# A minibinder on the face of a four-helix bundle

The surface this binder covers, on a four-helix bundle protein from *Aquirufa antheringensis*, is a largely hydrophobic patch where several helices meet. The target's N-terminus borders one side, and a helix rich in lysine and threonine runs along another.

Target sequence: MMTENPALTKSFDFSLKMVSLCRKLIYEDKEFVLGKQLLRCSTSNGANLEEAIGGFSRNDFKYKISIAYKEARETHYWIRLLMRSKILSGEEGCSALKDLEELLKILTATLKTLNKERF

The starting minibinder, 94 residues long: SDDDDDDRRRRLRRAMRIANRAARELKANPGLSRAERRRVIEEAMDRALAEGISDQVMVFFLSAYLSGGDDDDDDELNLAIIRAVYQERARRRQ

Predicted structure:
């Protein structure tokens, strides 16, 4: 358990929230297509962070963080879409966006540092 | 092996504690000069490197502890200094 690292803890907790939310979308609301898309990208963010930290990627820590960032951005898009289409409630959507935006702050700060110009 | 994985996990936990301590020192002391903040960050990165944890991973750990703040002005200053320290260290590795 990564209790002392707020990014990994936040990422895993967000994934848990999204699994619960997406199961409702898929099985209760019968939104199979968008629900599955959201489930994939929202949990992929955390999985890529775990891979980056776990040290099994030999090539590029930055690359794995970049993937986690892209998945988080895609998740942000789907949540907003589902809220605007009234498939996801405003309360659940805003709660998810708040947590996701905290993760995006961390990922943005990290990539901003790692993406400096080089020769 | 299981022993190698356990050792890596222990080193990561130590590096996370190093980053957390550095972040707490920075947050607890908003009056620190840029030079003092730089020394806190450089020392944290040096200690983590001694554990085999790269500067890139420490950038992520430090950014995580500092980005969740309720004092956005200090967070931006600390993040800017992390960027400067990382860039200088990366340049020296060339």

All structures here are computed, and each change in binding reflects how a structure prediction model rates that variant's interface, with nothing measured. Each round makes one mutation in the baseline, the best design so far.

## Binder helices 3 and 1

Round 1 makes Tyr65→Phe in binder helix 3, and the predicted effect is negative. Tyrosine rests against target Asn5 and Pro6, while phenylalanine keeps only Pro6. Binder Phe60 also loses target Ile65. The missing hydroxyl may make the ring a poorer match for this polar edge.

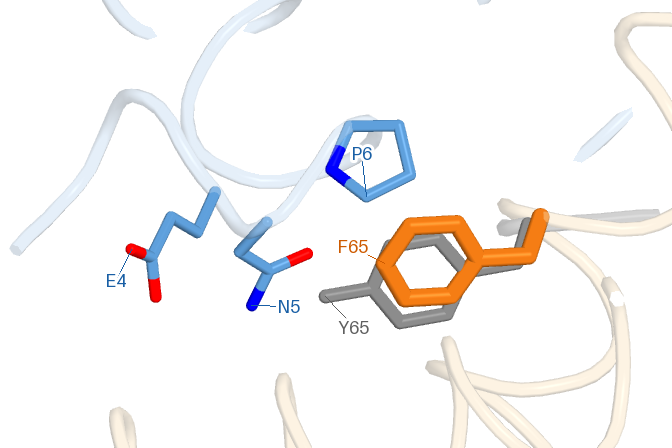
Tyr65→Phe, with the old side chain gray, the new one orange, and target Glu4, Asn5 and Pro6 blue. Dashes in these pictures mark polar contacts in a single prediction; the description keeps to bonds found in a majority of the models.

Round 2 tries Ala64→Trp next door, and the model finds the design far less likely to bind. Alanine sits against target Ala7 and Ile106, but with tryptophan the binder cannot be placed reliably. A space that suits a methyl group probably cannot hold an indole.

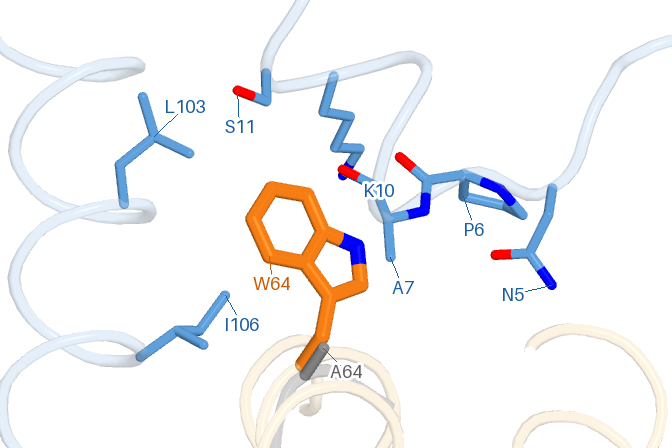
Ala64→Trp among target residues including Asn5, Ala7 and Ile106.

With Phe61→Leu, also in helix 3, round 3 is expected to give a weaker binder. The ring spans target Asn5 and Ile53, whereas leucine only grazes Asn5, apparently lacking the reach. Binder Ser67 also loses its backbone hydrogen bond to target Lys105, and binder Gln87 leaves target Lys116.

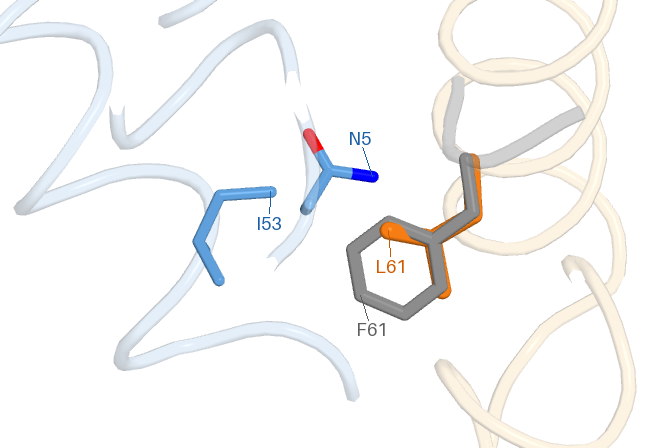
Binder Phe61→Leu beside target Asn5 and Ile53.

In round 4, Leu12→Ile in helix 1 leaves predicted binding about the same. Both isomers lie against target Ile53, which seems to accept either hydrophobic shape. Leucine stays.

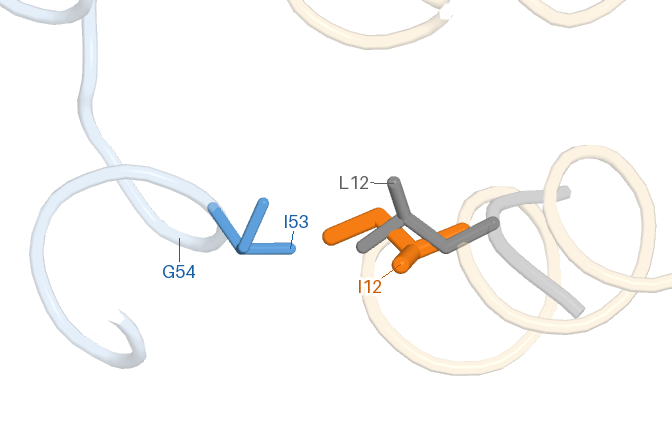
Leu12→Ile with target Ile53 and Gly54.

Round 5 brings Ala64→Val to helix 3, with a negative predicted effect. Valine keeps target Ala7 and Ile106 and adds Pro6, while binder helix 1 picks up target Glu4 and Phe56. However, binder Gln56 loses target Phe61, binder Phe61 loses target Ile53, and the backbone hydrogen bond to target Lys105 disappears. The branched side chain may nudge helix 3 out of its seat.

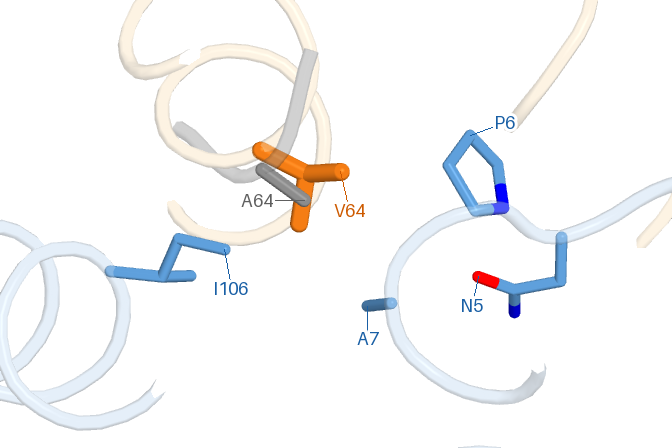
Ala64→Val with target Asn5, Pro6, Ala7 and Ile106.

Met16→Phe in helix 1 makes round 6's design about as likely to bind as the baseline, by the model. Methionine touches target Met2 and Asn5, and the ring covers Glu4, Asn5 and Pro6. Binder Asp71 gains a salt bridge to target Lys105, but contacts with target Ile65 and Lys116 drop away. These shifts may cancel, and the starting design remains the baseline.

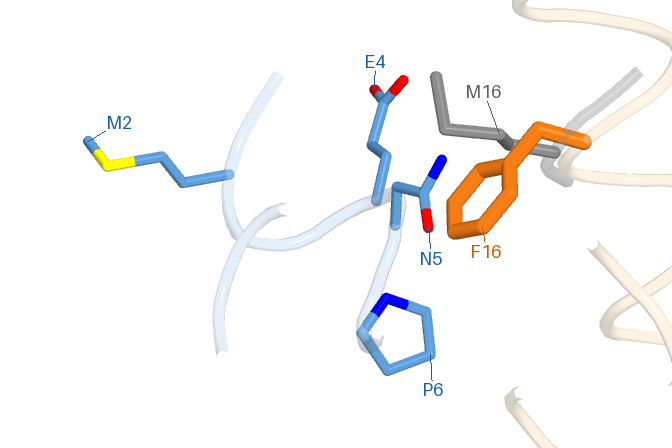
Met16→Phe with target Met2, Glu4, Asn5 and Pro6.

## The target's C-terminal helix and hydrophobic patch

Round 7 puts Arg83→Leu into binder helix 4, and a much weaker binder is expected. Arginine lies along target Lys112 and Thr113, despite sharing the lysine's positive charge. Leucine removes that apparent repulsion, yet no dependable bound arrangement emerges. Arginine's length or polarity may matter more, though the contacts don't explain so large a drop.

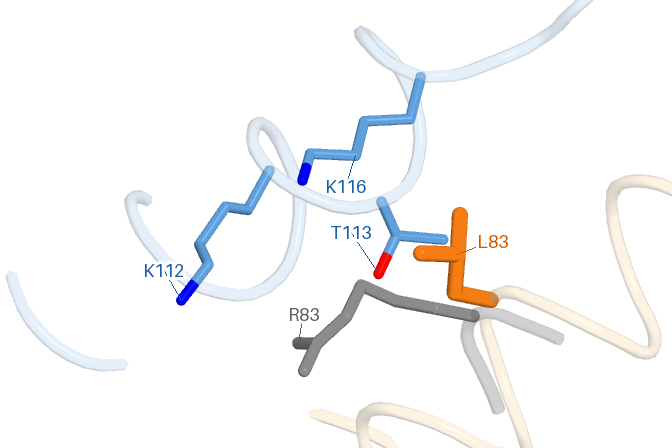
Arg83→Leu near target Lys112, Thr113 and Lys116.

For Phe60→Ser in helix 3, round 8, the predicted effect is strongly negative. The ring nestles among target Ala7, Leu49, Ile53, Phe61, Ile65, Ile106 and Thr110. With serine, the model is unsure where the binder sits. A small polar group would presumably leave this greasy pocket unfilled.

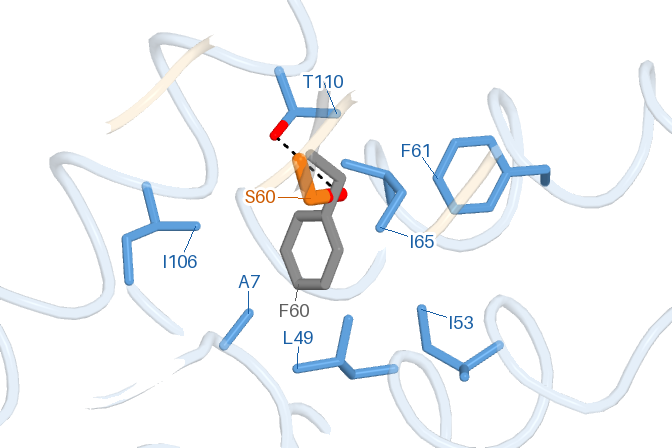
Phe60→Ser amid target residues including Leu49, Ile53, Phe61 and Ile106.

Round 9 makes Gln87→Arg in helix 4, and the model finds it more likely to bind. Glutamine leans on target Lys116, while arginine instead hydrogen-bonds to the backbone of target Lys112. Its long reach and hydrogen-bond donors plausibly suit the exposed carbonyls near a helix end, even among lysines. Arg87 joins the baseline.

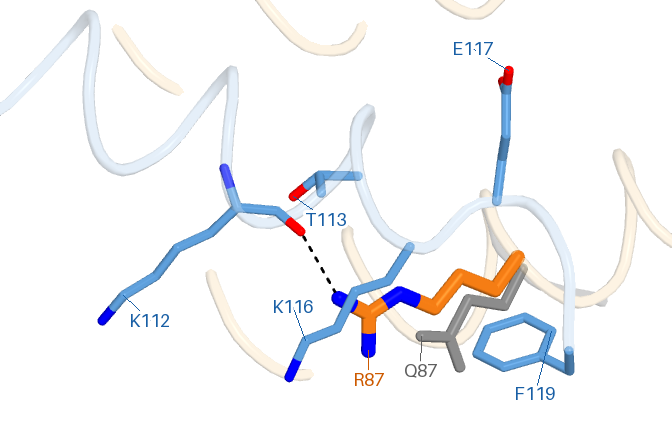
Gln87→Arg with target residues including Lys112, Thr113 and Lys116.

## Around target Asn5 and Ile106

Round 10 repeats Met16→Phe on the new baseline, and the predicted effect is neutral. Methionine now contacts only target Asn5. Phenylalanine adds Glu4 and Pro6, but binder Phe61 loses target Ile53, perhaps offsetting the wider coverage. Methionine stays.

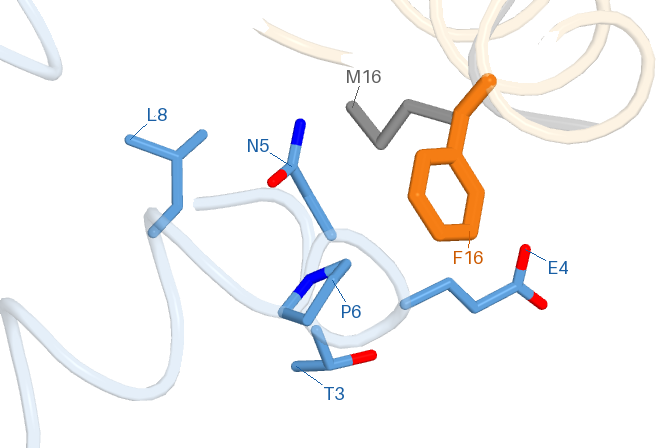
Met16→Phe with target Thr3, Glu4, Asn5, Pro6 and Leu8.

Round 11 tries Ala64→Ser in helix 3, which is expected to give a stronger binder. Serine preserves the packing against target Ala7 and Ile106 and adds a hydrogen bond to Asn5. Unlike valine and tryptophan, it seems small enough to fit, and its hydroxyl offers the nearby asparagine a partner. Ser64 is carried forward.

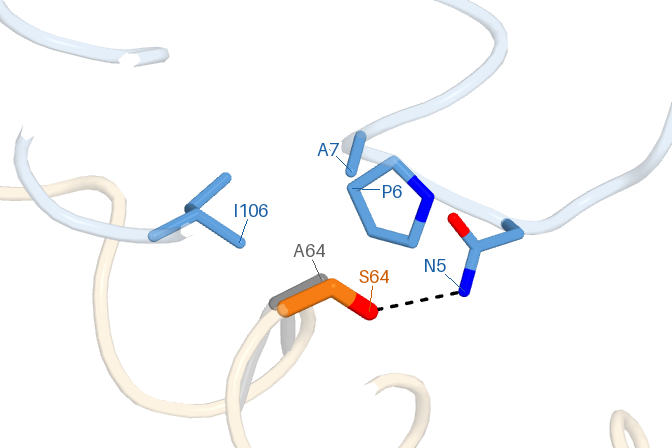
Ala64→Ser with target Asn5, Pro6, Ala7 and Ile106.

Ser67→Ile, a turn farther along helix 3, has a positive predicted effect in round 12. Both residues touch target Lys105 and Ile106, but isoleucine offers more nonpolar surface, which probably suits Ile106 and the lysine's hydrocarbon stem. Binder Tyr65 also regains contact with target Asn5. The baseline now includes Ile67.

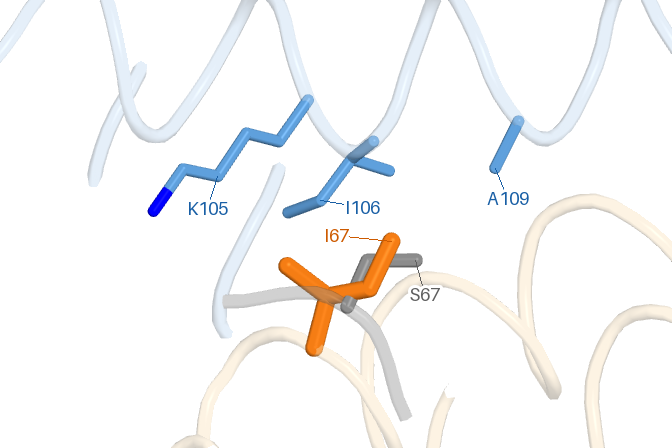
Ser67→Ile with target Lys105, Ile106 and Ala109.

## The flanks, along binder helices 4 and 1

Round 13 introduces Leu79→Trp in helix 4, leaving the design less likely to bind, by the model. Either residue meets only target Ala109, so the contacts don't explain the decline. The larger ring finds no new partner, and leucine is kept.

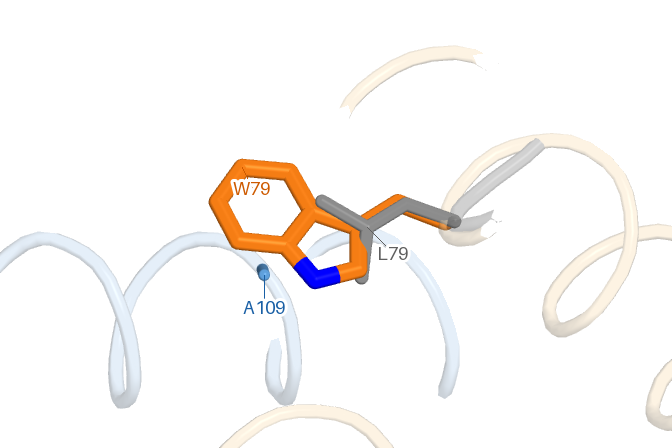
Leu79→Trp beside target Ala109.

Ile82→Val, in the same helix, makes little difference to predicted binding in round 14. Both side chains merely brush target Thr113, so the lost carbon probably contributes little. The baseline keeps isoleucine.

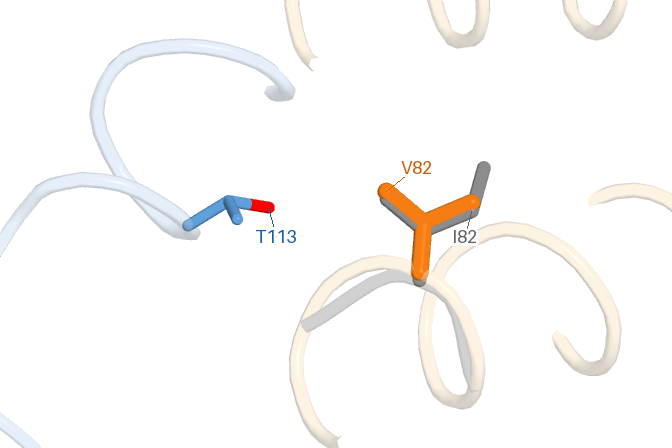
Ile82→Val beside target Thr113.

Round 15 tests Arg13→Ala in helix 1, and expected binding holds level. Arginine skims target Met1 and Glu4, while alanine has no lasting contact. Those light touches appear dispensable, but the mutation is not adopted.

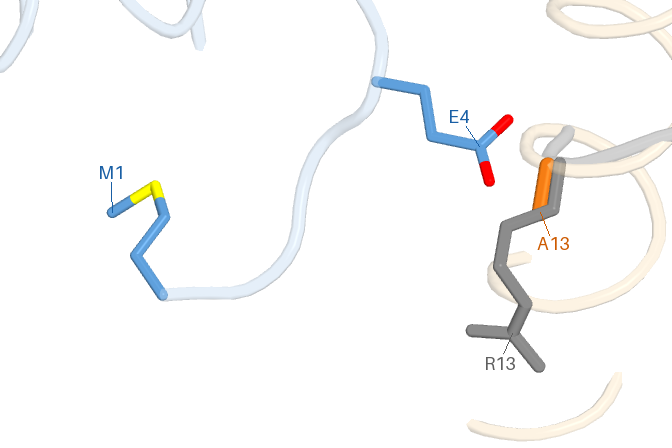
Arg13→Ala with target Met1 and Glu4.

In round 16, Arg13→His is also neutral by prediction. Histidine makes glancing contact with target Met1, Met2 and Glu4, much like arginine, consistent with a tolerant position on the rim. Arginine stays.

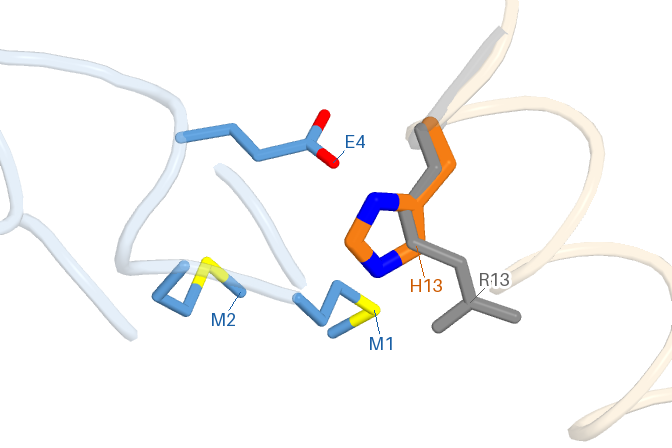
Arg13→His with target Met1, Met2 and Glu4.

## The whole interface

The best design combines Gln87→Arg, Ala64→Ser and Ser67→Ile. The model is confident in its interface and rates it far more likely to bind than the start.

Final sequence: SDDDDDDRRRRLRRAMRIANRAARELKANPGLSRAERRRVIEEAMDRALAEGISDQVMVFFLSSYLIGGDDDDDDELNLAIIRAVYRERARRRQ

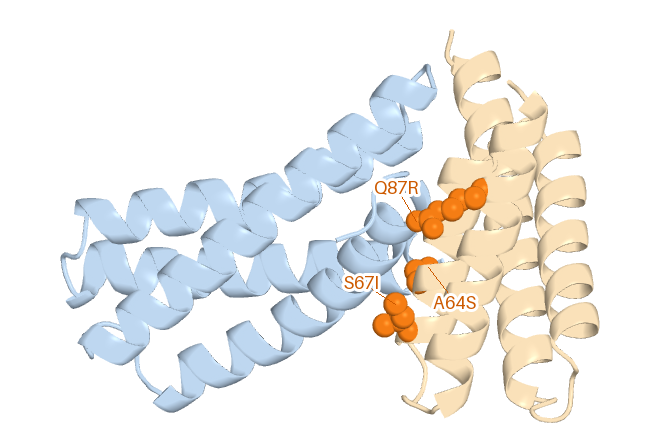
The final complex, with the target pale blue, the binder pale orange, and side chains that differ from the start as orange spheres.

The predictions favor an aromatic center on binder helix 3, with Phe60 filling the target's hydrophobic pocket and binder Phe61 reaching target Ile53. Nearby, they favor a small hydrogen-bonding residue at binder position 64 for target Asn5, a tyrosine at 65 against the target's N-terminal edge, and a hydrophobic residue at 67 against target Lys105 and Ile106.

On helix 4 they favor two arginines, even facing a positively charged surface. Arg83 lies along target Lys112 and Thr113, and Arg87, in the final design, hydrogen-bonds to the backbone of target Lys112 and Asn115.

Binder positions 12, 13, 16 and 82 tolerate the substitutions tried. The changes to avoid, by the model, are added bulk at 64 or 79, loss of the ring at 60 or 61, removal of Tyr65's hydroxyl, and trading Arg83 for leucine just because a like charge sits nearby.